# Side-chain substitutions in a minibinder against PTS Lac IIA

The target is PTS Lac IIA from Bombilactobacillus mellis.

Target sequence: MEETQLMQIIAQSGTAQSLCQEALNCFQQQQLETGLNKVHQAQTCLKAAQKVHGELLQEFAQENSTETNLLLIHAEDHLTAAETIYALMDNFKVIYQQLEGKK

Starting binder sequence: SSRKQELKEEFVRLYLIFGDMAGDLDPQVAVKVAQQFRAAFFMMKFNEIDSLRKAVEEVRETIEDLKGEPEYKELVEILRKFVEIAEREINQ

Predicted starting complex, target first:
């Protein structure tokens, strides 16, 4: 299991999470189109991380060892956290649009 | 053994098939199912059969929630295969 692939998952997940946080700031400032573009960029990063993660799981499935790799667990936690934030972005977009409409 | 390893490999291939279509799904549904796949894989890998049974029950509930919605027909078929593979692991 390649350490470089694990670090790629962590880096891509971190970039996606950062882009989602930037998108939230954009939605708060009523910069909808800019915020949506950042959400799309976050999705691209997540797709890349998910692909590498799937490749690592294929390798792990082929191994007879059940030894837990702490870095694999850590990388998957980063991916899950970024995915969870990403999944909420549409809800936040709608909330900030509704708040602006009530002014 | 090699049979148990083959089931794990088959399960990951199904996870990758899910991954190819996940981007077209409601993101909240996609994340939930991705987490169900990942948890079940590790339960299979570490032979945590009691936990795997509970995970399969949760996936059956997800199937019931989605099966009445035409847009999720393909995902439901994937989840039924999820359950089939996991039950073969349980029943070995």
């Amino acid at each position: 299991m390649e350490e470089t692939q694990l670090m790629q998952i962590i880096a891509q997940s971190g970039t996606a999470q950062s882009l989602c946080q930037e998108a939230l700031n954009c939605f708060q400032q009523q910069q909808l189109e800019t915020g949506l573009n950042k959400v799309h960029q976050a999705q691209t990063c997540l797709k890349a991380a998910q692909k590498v993660h799937g490749e690592l799981l294929q390798e792990f499935a082929q191994e007879n060892s059940t030894e837990t790799n702490l870095l694999l667990i850590h990388a998957e936690d980063h991916l899950t956290a970024a995915e969870t934030i990403y999944a909420l972005m549409d809800n936040f977009k709608v909330i900030y649009q509704q708040l602006e409409g009530k002014k | 053994s090699s049979r148990k390893q083959e089931l794990k490999e088959e399960f990951v291939r199904l996870y990758l098939i899910f991954g190819d279509m996940a981007g077209d799904l409601d993101p909240q549904v996609a994340v939930k199912v991705a987490q169900q796949f990942r948890a079940a894989f590790f339960m299979m890998k570490f032979n945590e059969i009691d936990s795997l049974r509970k995970a399969v029950e949760e996936v059956r509930e997800t199937i019931e929630d989605l099966k009445g919605e035409p847009e999720y027909k393909e995902l439901v078929e994937i989840l039924r295969k999820f359950v089939e593979i996991a039950e073969r692991e349980i029943n070995q």

All structures described here, and every gain, loss or lack of change in affinity, come from computation rather than measurement.

## 1. Candidate R38Q

With the substitution R38Q in the binder's second helix, predicted affinity is much lower than for the starting design. The original arginine lies against H53 and E76 of the target and forms a salt bridge with its E83. Glutamine is shorter and uncharged, so it cannot supply the same ion pair. The candidate cannot be placed on the target with confidence, which leaves its contacts unknown, but the loss of reach and positive charge near acidic residues is a plausible cause. The starting design remains the current lead.

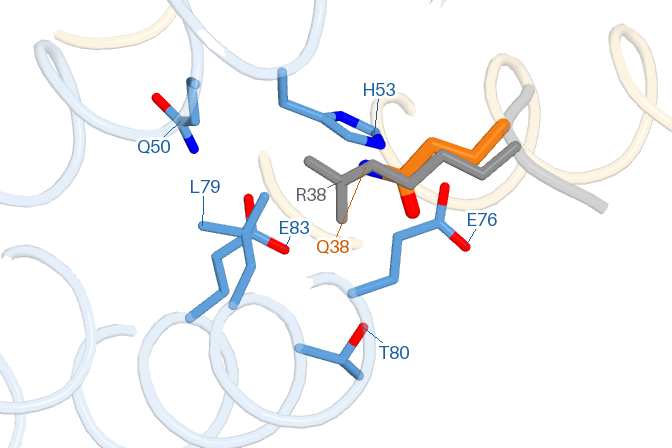
R38Q near target residues H53, E76 and E83, with the old side chain in gray, the new one in orange and the target's residues in blue. Dashes in these pictures mark polar contacts in a single prediction; the text follows the consensus of the predictions, so the two can differ.

## 2. Candidate V12A

V12A, in the binder's first helix, is predicted to be deleterious. Valine rests against L57 and Q58 of the target, whereas alanine reaches only Q58. Removing the branches of the side chain probably leaves the nonpolar surface of L57 less well covered. Although alanine generally suits a helix better than valine does, that advantage does not appear to offset the missing contact, and V12 is retained.

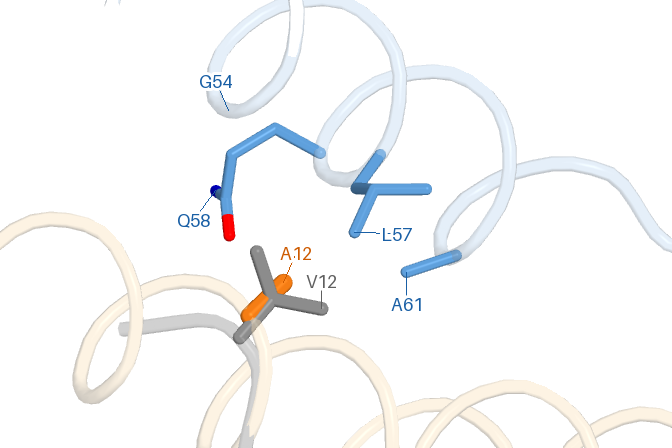
V12A beside target residues L57 and Q58.

## 3. Candidate F41Y

Predicted affinity is far lower when F41Y is introduced into the second helix. The binder's phenylalanine fits against a nonpolar patch formed by target residues L57, F60 and A61. Tyrosine keeps the L57 contact and makes a hydrogen bond to the backbone of A61, but no longer lies against F60. The binder's F46 also loses touch with F60, while its Q5 gains a hydrogen bond to the A61 backbone and its F42 meets target E76.

The added hydroxyl seems to disturb a close fit around F60, and the new hydrogen bonds apparently cannot make up for it. The substitution is discarded.

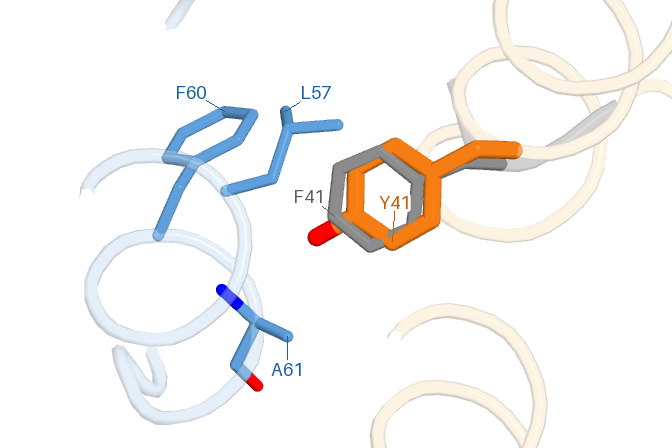
F41Y with target residues L57, F60 and A61.

## 4. Candidate K45G

The substitution K45G, further along the second helix, gives a lower predicted affinity. Lysine lies against the target's F60 and donates hydrogen bonds to the backbone of F60, E63 and S65, where a target helix gives way to a loop. Backbone carbonyls at the end of a helix are often good partners for a positively charged amino group.

Glycine offers none of this and only grazes target T66. Binder residues Q5, F41 and F42 also lose side-chain packing against Q62, F60 and L57, respectively. The lysine may therefore help to seat this whole end of the binder, and it stays in the current lead.

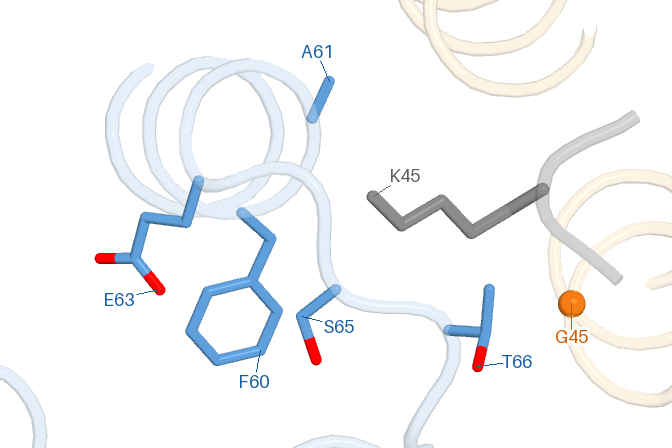
K45G near target residues F60, E63, S65 and T66.

## 5. Candidate P27V

For P27V, near the beginning of the second helix, the predicted effect is deleterious. Valine touches the same target residues as proline, Y86 and A87, so the local contacts do not explain the result. The change appears at a distance, where the binder's Y15 loses both its hydrogen bond and its packing with target H53. Proline is well suited to the first turn of a helix, and its rigidity may help to position the binder's helices. P27 is kept.

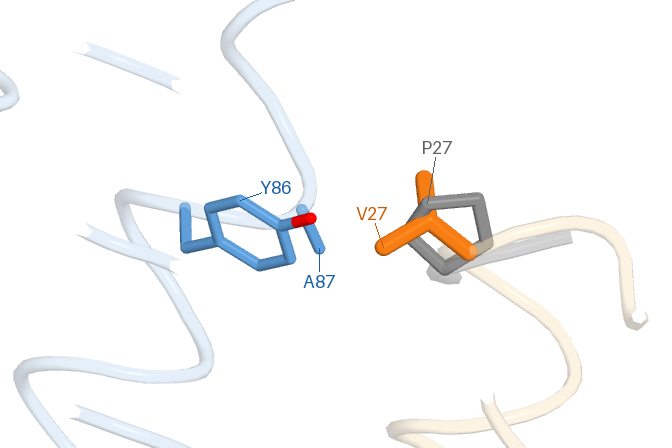
P27V next to target residues Y86 and A87.

## 6. Candidate G19Q

Predicted affinity is higher with G19Q in the first helix. Glycine has no persistent contact with the target, while glutamine extends far enough to lie against the target's Q50. The benefit may come from covering additional surface with a polar side chain that can remain partly exposed to water. Replacing a flexible glycine could also steady the helix. This candidate becomes the current lead, and Q19 is carried forward.

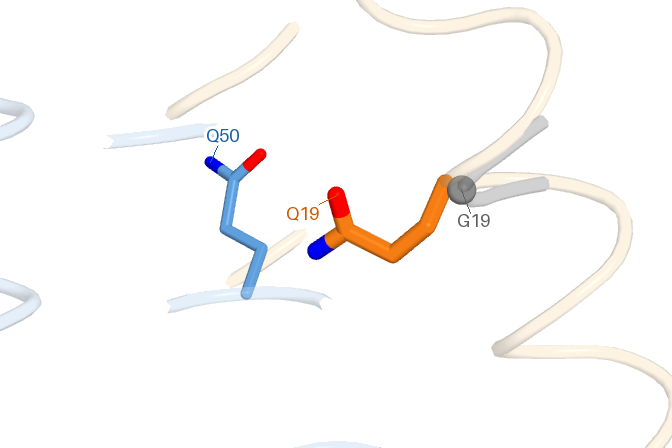
G19Q alongside target residue Q50.

## 7. Candidate F46Y

F46Y, in the second helix, is predicted to be neutral. In the current lead, the phenylalanine touches the target's F60 and its loop residues T66, E67 and T68. Tyrosine retains the T66 contact and forms a hydrogen bond to the backbone of E67, but gives up F60 and T68. Either the exchange is roughly even or these contacts contribute little in the first place. The current lead is unchanged.

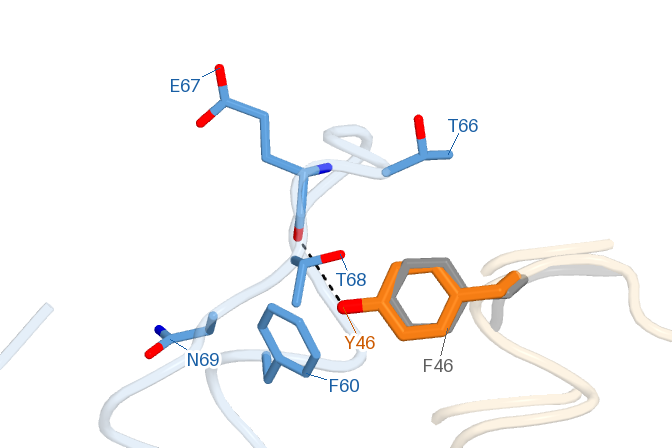
F46Y with target residues F60, T66, E67 and T68.

## 8. Candidate F41M

Introducing F41M results in lower predicted affinity. Of the target patch covered by phenylalanine, methionine reaches L57 but not F60 or A61. In the binder's first helix, Q5 loses its hydrogen bond to the backbone of target Q62, and E9 separates from A61 and Q62. New contacts appear elsewhere: binder Q35 makes a hydrogen bond to target T84, and binder K45 and F46 touch target N69.

Methionine is hydrophobic, but its flexible chain is probably a poor replacement for a broad, flat ring. F41 remains in place.

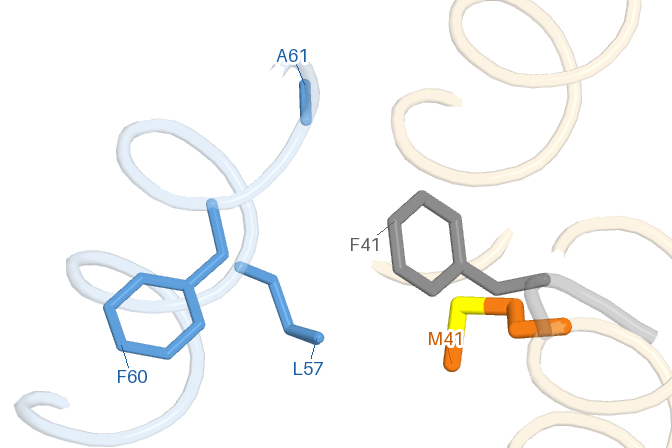
F41M against target residues L57, F60 and A61.

## 9. Candidate V12I

With V12I, predicted affinity is essentially unchanged. Isoleucine meets the target's L57 and Q58 just as valine does, although the binder's Y15 no longer lies against target H53 and its F46 loses target E67. Taken with the alanine result, this suggests that a branched nonpolar side chain serves the site well and that an extra carbon adds no net advantage. The current lead keeps valine.

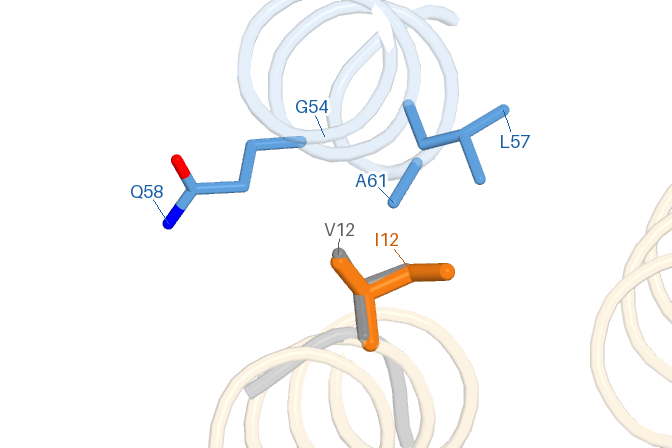
V12I beside target residues L57 and Q58.

## 10. Candidate E9Y

The first-helix substitution E9Y is predicted to be deleterious. Glutamate lies along A61 and Q62, at the end of a target helix, whereas tyrosine touches only Q62. The bulky ring may be less able than the flexible glutamate to follow this surface, so a larger side chain need not cover more of the target. No salt bridge to the target is involved, and the comparison does not separate shape from charge. E9 is retained.

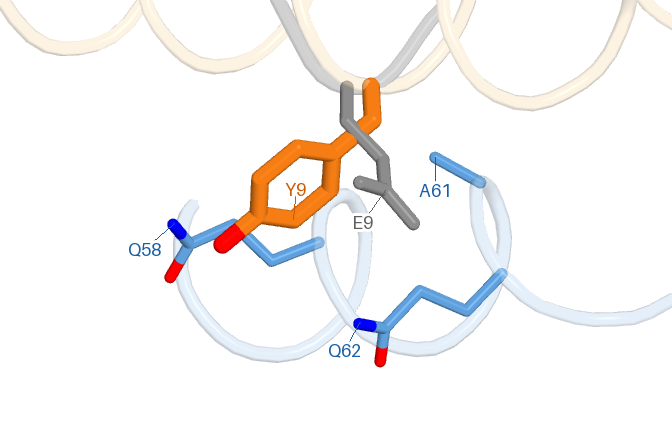
E9Y near target residues A61 and Q62.

## 11. Candidate Q92A

At the binder's C terminus, Q92A has a neutral predicted effect. The residue lies beyond the last helix, and neither glutamine nor alanine engages the target in any lasting way. Little change is expected from shortening a side chain in such a position, and the substitution is not adopted.

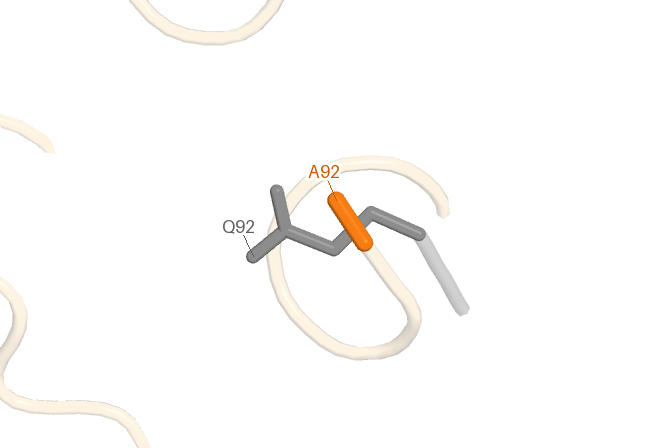
Q92A, with no target residue close enough to be drawn.

## 12. Candidate F46S

F46S is predicted to be beneficial. The large phenylalanine contacts target residues F60, T66, E67 and T68, while serine only brushes T66 and T68. The contacts alone do not explain the gain, since the interface shrinks at this position.

One possibility is that an aromatic ring fits awkwardly against this polar loop, and that a small polar side chain relieves the strain. That would also agree with the neutral result for tyrosine, which keeps the bulk. The candidate becomes the current lead, carrying both G19Q and F46S.

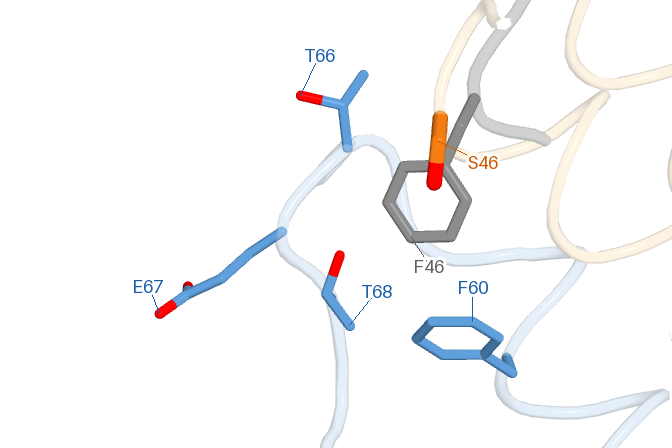
F46S with target residues F60, T66, E67 and T68.

## 13. Candidate L16K

The candidate bearing L16K in the first helix has a higher predicted affinity. Leucine rests against the target's G54 and Q58. Lysine preserves the G54 contact and forms a hydrogen bond with Q58. It probably suits this partly polar surface because its hydrocarbon chain can still lie along the target helix while its amino group interacts with the glutamine. L16K joins G19Q and F46S in the current lead.

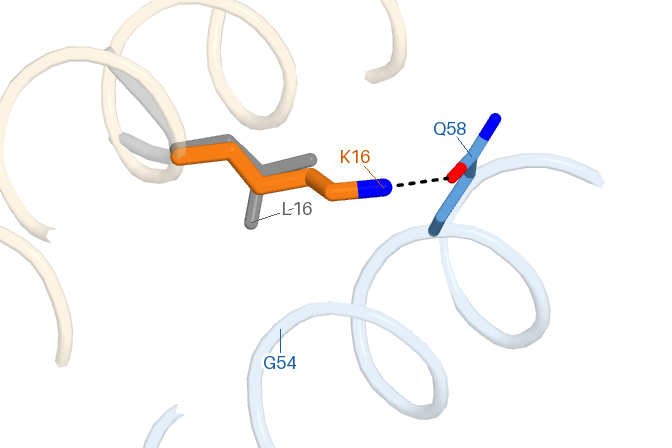
L16K next to target residues G54 and Q58.

## 14. Candidate M21I

Predicted affinity stays about the same with M21I, also in the first helix. Neither methionine nor isoleucine makes a sustained contact with the target. The binder's Q5 loses its packing against target Q62, with no evident cost. This exchange of one hydrophobic residue for another appears to be tolerated, but it offers no gain and M21 is kept.

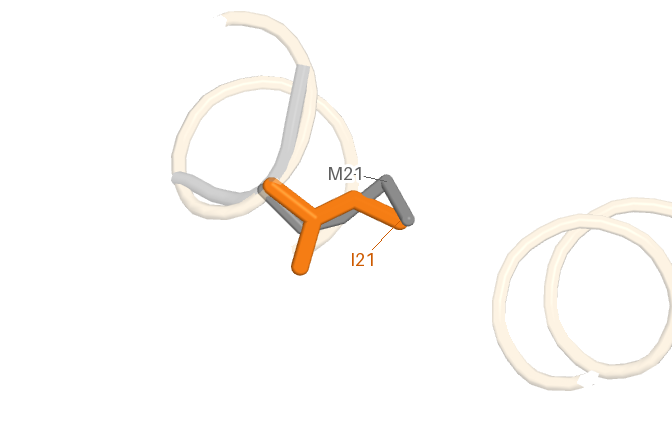
M21I, with no target residue near enough to appear.

## 15. Candidate F41M in the current lead

When F41M is made alongside L16K, G19Q and F46S, predicted affinity is much lower. Methionine again touches only L57 of the target, leaving F60 and A61. Binder Q5 shifts its hydrogen bond from the backbone of target Q62 to that of A61, and both Q5 and E9 lose their packing against Q62. Binder K45 gains a hydrogen bond to target N69.

The substitutions accepted since candidate 8 have evidently not reduced the need for phenylalanine here. The current lead stands.

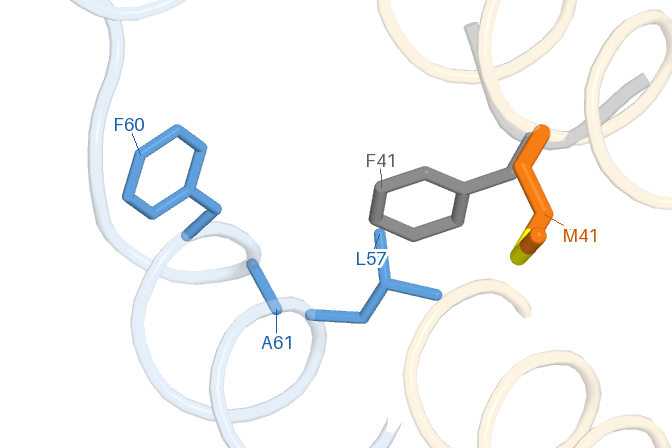
F41M in the current lead, with target residues L57, F60 and A61.

## 16. Candidate F41L

F41L is predicted to be strongly deleterious. Leucine, like methionine, keeps only the contact with target L57. Binder Q5 again trades the backbone of target Q62 for that of A61, and binder E9 no longer rests on either residue. New hydrogen bonds, from binder E9 to target Q62 and from binder K45 to target N69, do not rescue the candidate.

Tyrosine, methionine and leucine all fail to maintain contact with the target's F60. The site therefore seems to need the particular shape of phenylalanine, beyond simple hydrophobicity or aromatic character, and F41 stays.

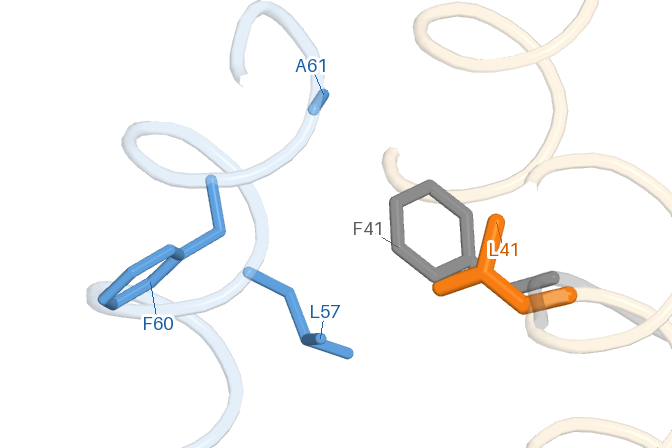
F41L against target residues L57, F60 and A61.

## 17. Candidate V12Q

With V12Q, predicted affinity is far lower. Glutamine still touches the target's L57 and Q58, but the neighboring contacts change: binder E9 loses target A61 and Q62, and binder Q5 moves its backbone hydrogen bond from Q62 to A61. A polar amide is probably ill suited to lying against leucine, and the longer side chain may displace this part of the first helix. Touching the same residues is no guarantee of an equally favorable interaction. V12 is retained.

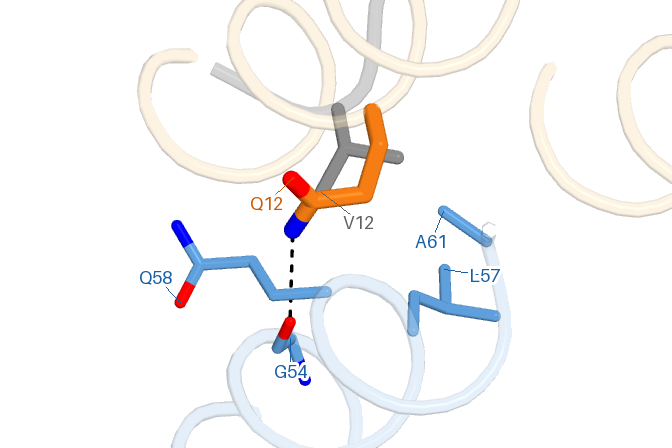
V12Q beside target residues L57 and Q58.

## 18. Candidate K45A

Predicted affinity is lower for K45A. The lysine's hydrogen bonds to the backbone of target F60, E63 and S65 disappear, and alanine makes only a glancing contact with T66. Elsewhere, binder Y15 gains a contact with target G54, while binder F42 loses one with target I73. Because alanine favors a helix and is still deleterious, the earlier result with glycine is unlikely to reflect flexibility alone. Both point to the missing lysine side chain, and the substitution is not carried forward.

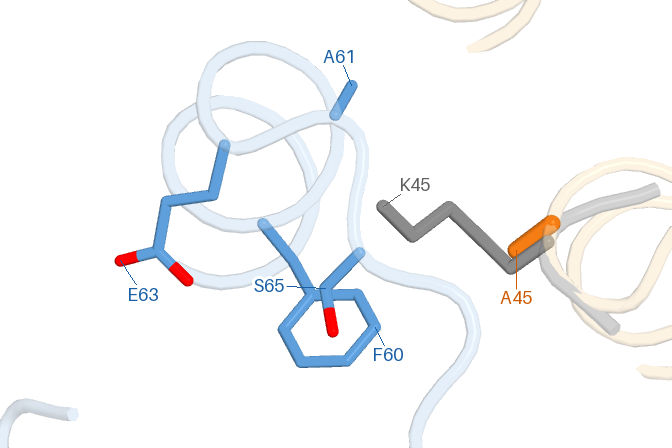
K45A near target residues F60, E63 and S65.

## The final design

The best design overall is candidate 13, which combines L16K, G19Q and F46S. Its predicted affinity is much higher than that of the starting design, and its interface is modelled with confidence.

Final binder sequence: SSRKQELKEEFVRLYKIFQDMAGDLDPQVAVKVAQQFRAAFFMMKSNEIDSLRKAVEEVRETIEDLKGEPEYKELVEILRKFVEIAEREINQ

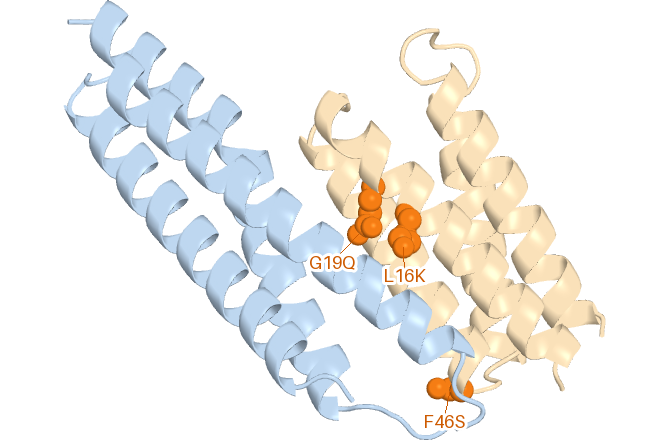
The whole final complex, with the target in pale blue, the binder in pale orange and the side chains changed by L16K, G19Q and F46S as orange spheres.

## What this target wants from a binder

The predictions favor close nonpolar packing around the target's L57, F60 and A61. Binder position 41 is best served by phenylalanine, and position 12 by valine or isoleucine. On either side of this patch, long basic side chains are preferred: R38 forms a salt bridge with target E83, and K45 donates hydrogen bonds to the backbone of target F60, E63 and S65.

Toward the edges of the interface, the predictions favor polar residues. Binder K16 makes a hydrogen bond to target Q58, binder Q19 makes one to the backbone of target Q50 in the final model, and a small serine at position 46 is preferred to an aromatic ring beside the target's loop. The binder's E9 and P27 are worth keeping, while the substitutions at positions 21 and 92 make little difference. Binder residues Q5, Y15, Q28, V31, Q35 and F42 also contact the target, but their preferences are untested.

The changes to avoid, according to the predictions, are tyrosine or an aliphatic residue at position 41, a very small or polar residue at 12, tyrosine at 9, valine at 27, and removal of the long, charged side chain at 38 or 45.